The target is triosephosphate isomerase from Gemmatimonadota.

Target sequence: MNHGPTEAAAVIETFLQRHAARDDRTVIMFPPAISLAAVREHTRERTDVKLGVQNVHTAEKGAFTGEISAGMAADAGASFVLVGHSERRHLFGETDEQTAQKCARVVGAGLTPVLCVGELLEQRERGETETVVLAQLRAGVSQLAVGDVRTMLVAYEPVWAIGTGRTATPADATAVHRVIREALRERVGASALDIPILYGGSVNASNAAALLAADQVDGLLVGGASLEPVGWASICGA

Starting binder, an 80-residue minibinder: GRRRRDDEAIRRFLRRIIEELLRVIDRIDERLEYYRRRYRRGGGDDPDLLAKIRAAELLLEFLEAIVRILRRFVNRNIIV

Predicted starting complex, target first:
Amino acid sequence: MNHGPTEAAAVIETFLQRHAARDDRTVIMFPPAISLAAVREHTRERTDVKLGVQNVHTAEKGAFTGEISAGMAADAGASFVLVGHSERRHLFGETDEQTAQKCARVVGAGLTPVLCVGELLEQRERGETETVVLAQLRAGVSQLAVGDVRTMLVAYEPVWAIGTGRTATPADATAVHRVIREALRERVGASALDIPILYGGSVNASNAAALLAADQVDGLLVGGASLEPVGWASICGA
Amino acid sequence: GRRRRDDEAIRRFLRRIIEELLRVIDRIDERLEYYRRRYRRGGGDDPDLLAKIRAAELLLEFLEAIVRILRRFVNRNIIV
């Protein structure tokens, strides 16, 4: 819950002054829905910058006062939707069944889902990381046709790393990302090799380059560090 | 500029190569599933089928490694 339209515009202008377009980087911004139009206006000429929304409702339409639909997000100019973000799962009770419904709705609106998966600390300590992550992944894609799974993004966010200053080592990220890709390959065949898998969890300017260099890491999901535009530009330029 | 146009042409060419490799990998996957099915149906004790399975698995590992290398040259890292 950060950055209304006025502040988002100022943050984005600062970011764009610090991050020049690069052939080897794509930035996807996920402002709050009420700030999407402002961010879109300030990024219109940056083809390396894409836009998404943080959440949509599972319903296409209806009596859901205060919610936004995938169709509304598309109309507003979003191309991506976060699904199953750790805050939604753990603060708002978003279930695996709901992530499946959201992914299907997002694809049906012509948007690209970014499906977030990740284990809790206790699950990792019990050796359950792969089981938990695969259950979340398989549930999230369960209502998608094979062709639609080929188009999505997946983000691995170990919950114990979010906002804690603890992060997975590059080797830990590689290991879990490989498991995710193997499961995607069972579903879509060799095209799974082209599905981007992002790492999130206490990403900052000091660790971004090492994480990006890791095998099986195709990008980063940046949380709190993206709220400050100079530091975020440094991460995007790593 | 000319360097940027050349780089884009090379990138497009390598993407086409990646696409062909993915098709080859899919065909090998299909053949591997066929061999594995026959191996299981035959009681899991046919050394000629096992050798074919292992050879296909090694070839897949090799081709997948090539795809990963090429993807790092042609794809963009995504920052969200």

Every structure here is computed, and each outcome is judged from those modelled interfaces rather than measured.

## Variant 1: I25A

I25A ranks lower than the starting design. Ile25, in the binder's first helix, rests against the target's Ala190, which the much shorter alanine only grazes. Other contacts go too: binder Leu22 leaves target Leu193, and binder Asp26 and Arg72 lose hydrogen bonds to the backbone of target Ala190 and Leu212, respectively. The bulk of isoleucine probably helps seat the helix, so trimming it affects more than one position.

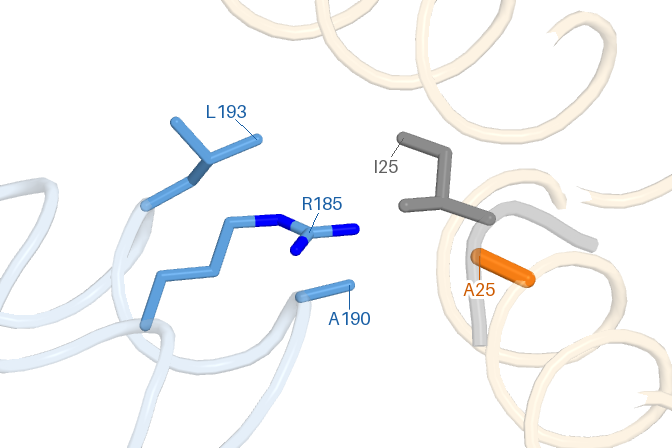
I25A beside target Arg185, Ala190 and Leu193, with the old side chain in gray, the new one in orange and target residues in blue. These views use one predicted model apiece and draw its polar contacts as dashes; the text follows the consensus of the predictions, so the two can differ.

## Variant 2: R72W+I78M+I79E

With R72W+I78M+I79E, predicted affinity is far lower. In the starting design, Arg72 of the binder's second helix donates hydrogen bonds to the backbone of target Leu212 and Ala213. Ile78 and Ile79 lie in the binder's terminal strand, whose backbone pairs with target strands on both sides. Ile78 meets target Ile28, Leu153, Pro196 and Leu198, while Ile79 meets Leu212, Leu220 and Cys236.

The model cannot place this variant reliably, so its new contacts are unknown. Burying a charged glutamate among nonpolar side chains is a plausible cause, but the other edits may share the blame.

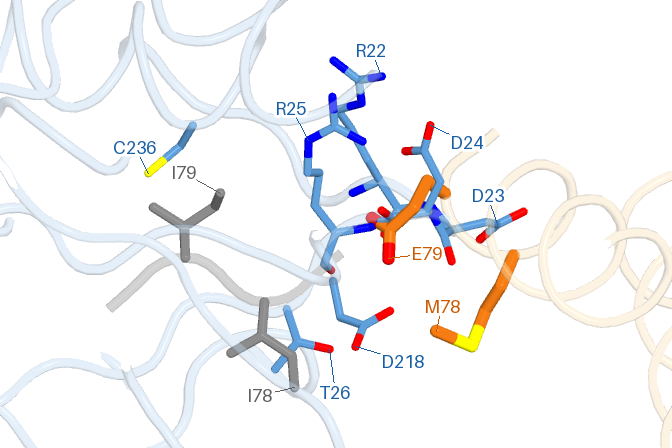
I79E and I78M laid onto the earlier design's pose, near target Arg22 through Thr26, Asp218 and Cys236.

## Variant 3: R4V

R4V leaves the ranking about the same. Arg4, early in the first helix, forms a salt bridge with Asp23 in a target loop, whereas valine has no charge and hardly reaches it. This ion pair seems to contribute little, as is common when water can compete for both charges. The starting design remains the best design so far.

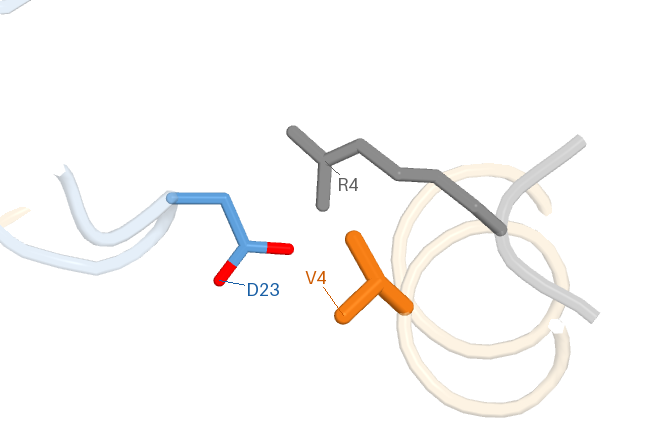
R4V next to target Asp23.

## Variant 4: I25V+D26V+V67I

By the model, I25V+D26V+V67I is less likely to bind. The edits shorten Ile25 against target Ala190, remove the Asp26 side chain that hydrogen-bonds to that residue's backbone, and enlarge Val67, which touches target Leu193 from the second helix. No dependable pose emerges. All three alter the fit against one small helical patch, and their effects cannot be separated.

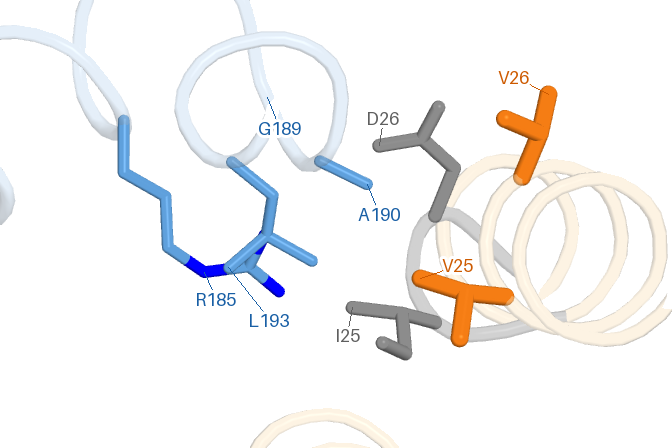
I25V and D26V with target Arg185, Gly189, Ala190 and Leu193.

## Variant 5: I25S+E64Y

I25S+E64Y ranks below the best design so far. Serine puts a small polar group where Ile25 covers target Ala190. In the second helix, tyrosine replaces Glu64, which lies along target Arg185 and pairs with its charge. The variant's placement is uncertain. The loss of bulk at position 25 echoes I25A, though tyrosine could also be a poor fit.

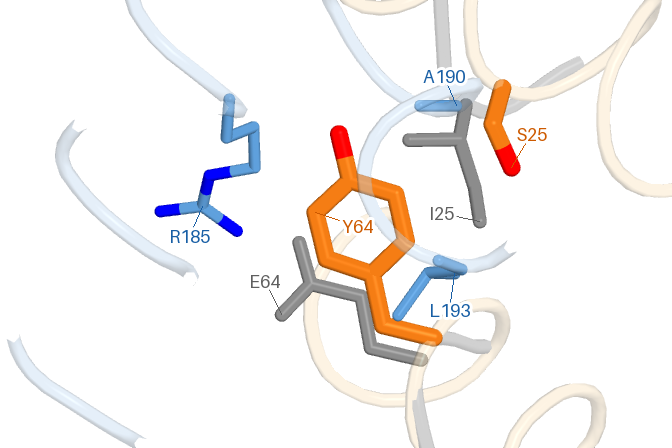
E64Y and I25S near target Arg185, Ala190 and Leu193.

## Variant 6: E64Q+I79L+V80I

Predicted affinity is essentially unchanged by E64Q+I79L+V80I. Gln64 offers target Arg185 a hydrogen bond in place of the salt bridge. Leu79 keeps target Leu220 and Cys236 and trades Leu212 for Trp232. Ile80 touches the same target residues as Val80: Ile28, Phe30, Leu198 and Leu221.

The strand's backbone pairing survives, suggesting that these pockets accept similar nonpolar side chains and that a charge at position 64 is not essential. The edits are not kept.

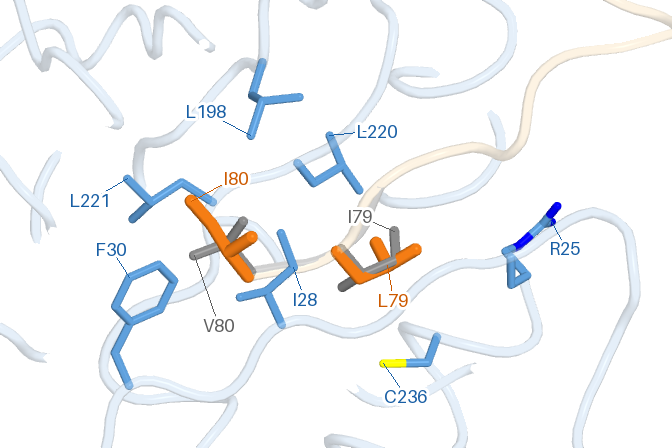
I79L and V80I among target Arg25, Ile28, Phe30, Leu198, Leu220, Leu221 and Cys236.

## Variant 7: I25W+R68N

The model rates I25W+R68N less likely to bind. Tryptophan brings a large, rigid ring to Ile25's place against target Ala190, and asparagine cannot maintain the salt bridge from Arg68, in the second helix, to target Asp215. With no trustworthy pose, crowding and the lost charge pair both remain possible explanations.

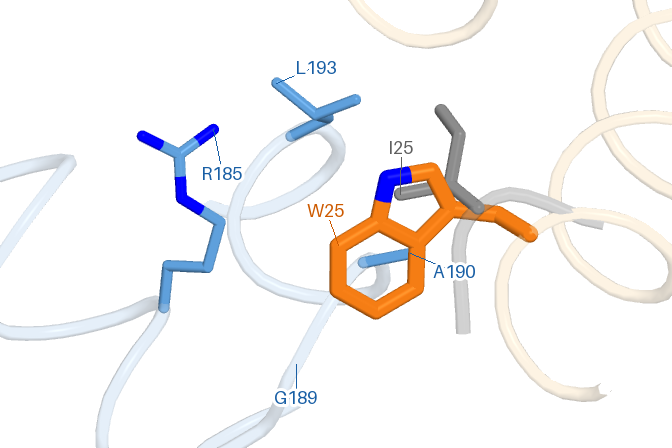
I25W alongside target Arg185, Gly189, Ala190 and Leu193.

## Variant 8: L60Y+V67I

L60Y+V67I lowers predicted affinity. Both edits enlarge side chains in the second helix, where Leu60 only brushes target Arg185 and Val67 sits against target Leu193. Again the model finds no convincing placement. Both variants containing V67I rank lower, which hints at limited room there, but that edit is never tested alone.

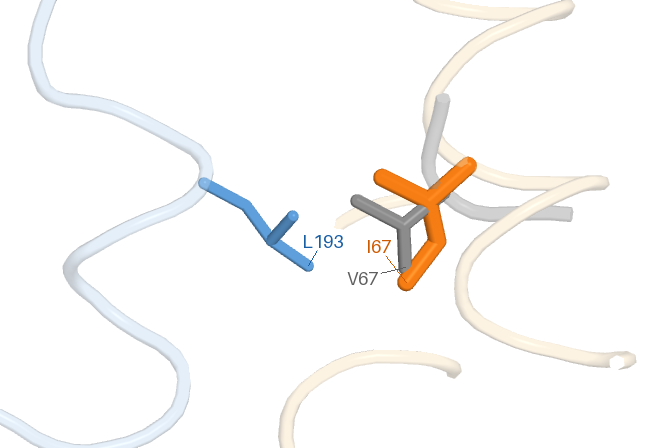
V67I beside target Leu193.

## Variant 9: L22K

L22K ranks higher and becomes the best design so far. Leu22, in the first helix, contacts target Ala190 and Leu193. Lysine keeps Ala190, gives up Leu193 and forms a salt bridge with Asp194. It probably suits this spot because its carbon chain can cover a nonpolar surface while its charged tip reaches the acid next door.

Nearby contacts shift as well. Binder Arg68 now touches target Gln216, and Arg72 bonds to the backbone of target Ala214. The gain comes even though binder Arg71 stops lying against target Leu193 and binder Glu19 approaches the like charge of Asp194.

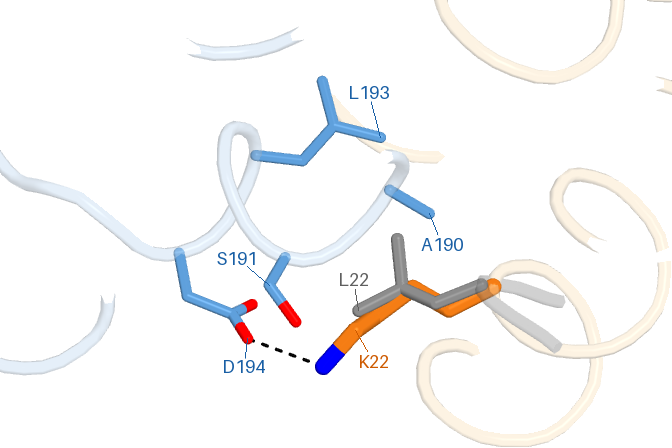
L22K with target Ala190, Ser191, Leu193 and Asp194.

## Variant 10: R3F+R76P

Adding R3F+R76P raises predicted affinity again, and both edits are carried forward. Position 3, in the first helix, has no lasting target contact with either residue. Arg76, in the loop before the binder's strand, hydrogen-bonds to target Thr26 and to the backbone of Arg22, Asp23 and Arg25. Proline gives up those bonds and nestles against target Asp24, Arg25 and Thr26. Binder Arg71 also regains contact with target Leu193 and its salt bridge to Asp218.

Proline restricts the backbone and may hold the strand ready to pair, although its effect is not isolated from that of R3F.

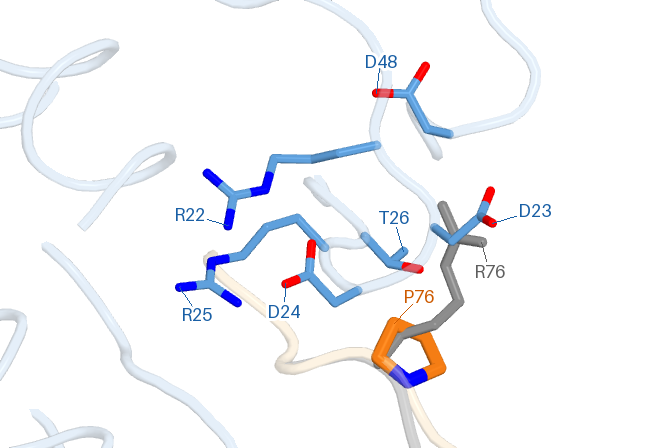
R76P near target Arg22 through Thr26 and Asp48.

## Variant 11: I18K+N77K+V80M

I18K+N77K+V80M is more likely to bind, by the model, and is the new best design so far. Ile18, in the first helix, has no steady partner, but Lys18 forms another salt bridge with target Asp194. In the strand, Lys77 preserves Asn77's backbone pairing with target Asp24 and Thr26. It drops hydrogen bonds to target Arg25 and Asp218, lies along Asp218 instead, and bonds to the backbone of Leu212 and Val217. Met80 retains the contacts of Val80 and extends to target Val114.

Meanwhile, binder Arg68 moves from target Asp215 and Gln216 toward Arg181 and Leu193, taking over Arg71's bond to the Leu193 backbone. Better charge pairing and a fuller pocket could both help, but no single edit can be credited.

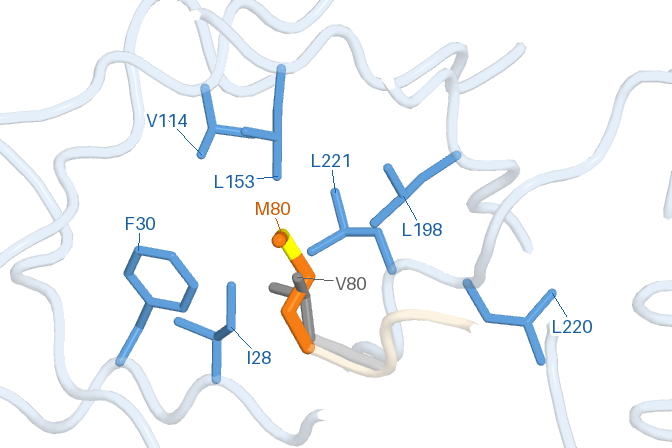
V80M among target Ile28, Phe30, Val114, Leu153, Leu198, Leu220 and Leu221.

## Variant 12: G1S+E8K+L32K

G1S+E8K+L32K ranks level with the best design so far and is not kept. Gly1 is at the binder's tip, and Glu8 and Leu32 are in the first helix. None holds a target contact before or after editing, which may explain why even a charge reversal goes unnoticed.

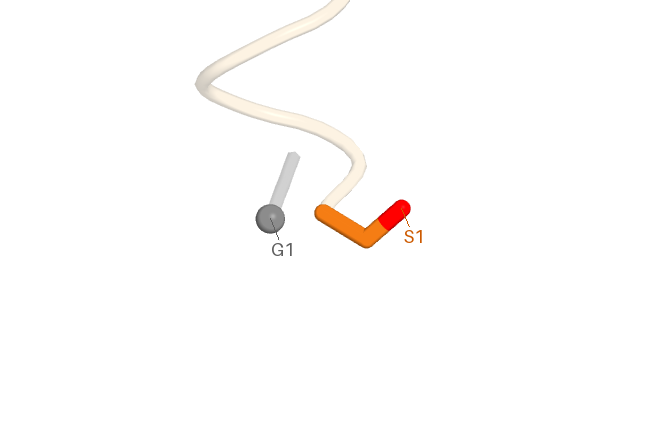
G1S, with no target residue close enough to draw.

## Variant 13: R2Q+L32K

R2Q+L32K makes no real difference to predicted affinity and is set aside. One first-helix position loses a positive charge and another gains one, but neither engages the target in either form. Added lysine appears useful where it has a partner to reach.

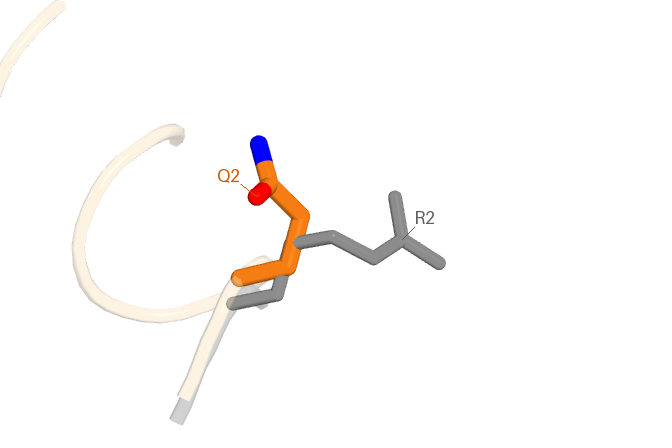
R2Q, with no target residue within drawing range.

## Variant 14: G1S+L58A

By the model, G1S+L58A is about as likely to bind as the best design so far, which stays in place. Neither position has a persistent target contact, before or after. Trimming Leu58 in the second helix thus contrasts with trimming Ile25, which faces the target.

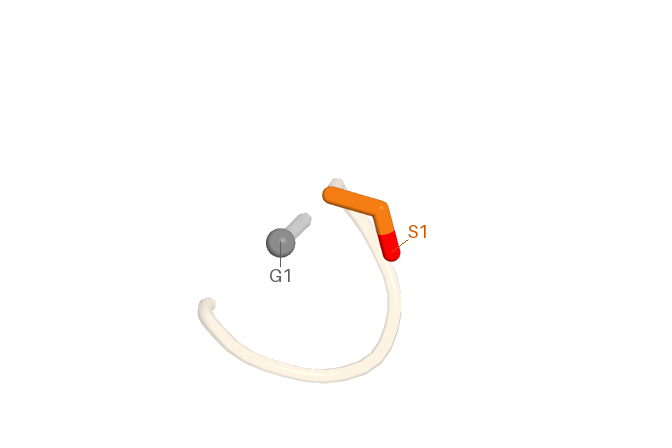
G1S, without any target residue near enough to show.

## Variant 15: I10L+I78L

The ranking holds roughly steady with I10L+I78L, so these edits are left behind. Position 10, in the first helix, stays clear of the target. Leu78 keeps the strand pairing and the contacts with target Leu153, Pro196 and Leu198, exchanging Ile28 for Thr26, while binder Met80 picks up target Leu153. The pocket seems able to accommodate either isomer.

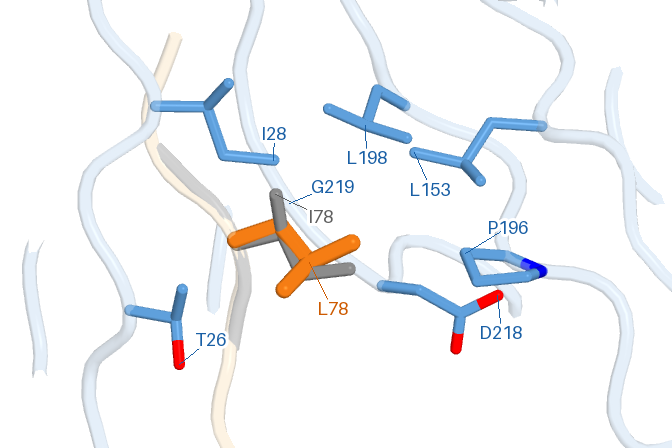
I78L surrounded by target Thr26, Ile28, Leu153, Pro196, Leu198, Asp218 and Gly219.

## The resulting design

The best design overall is variant 11, which carries R3F+I18K+L22K+R76P+N77K+V80M. It ranks far higher than the starting design, and its interface is predicted with confidence.

Final sequence: GRFRRDDEAIRRFLRRIKEELKRVIDRIDERLEYYRRRYRRGGGDDPDLLAKIRAAELLLEFLEAIVRILRRFVNPKIIM

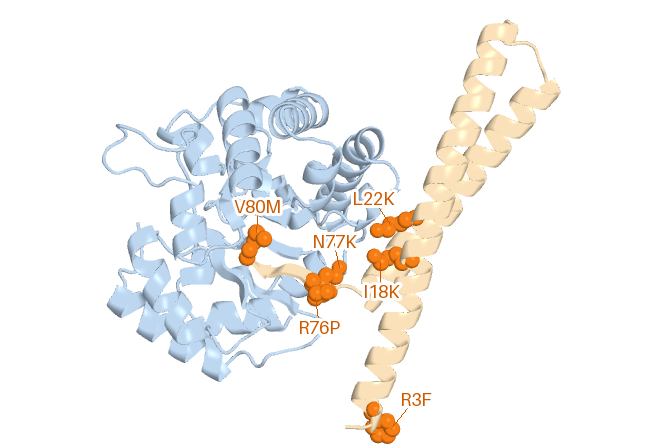
The whole final complex, with the target in pale blue, the binder in pale orange and side chains that differ from the start as orange spheres.

## What the predictions favor

The predictions favor a binder strand, residues 77 to 80, paired with target residues 24 to 28 on one side and 218 to 222 on the other. Positions 78 to 80 suit nonpolar side chains: isoleucine or leucine at 78 and 79, and valine, isoleucine or methionine at 80, with methionine in the best design. Pro76 and Lys77 lead into this strand, though each arrives with other edits.

On the binder's helices, the model favors positive charge near target Asp194, most clearly Lys22, joined by Lys18 and Arg71. Ile25 against target Ala190 and Val67 against Leu193 are best retained, since every variant altering either ranks lower. The best design also keeps Asp26 by the target's Ala190 backbone, Asp29 and Glu64 facing Arg185, Arg68 paired with Asp218, and Arg72 bonded to the backbone of Ala213 and Ala214.

The predictions argue against shrinking position 25 and, less directly, against charge in the strand's nonpolar pockets or extra bulk at 25 and 67. Edits to side chains that reach no target residue generally offer little predicted gain.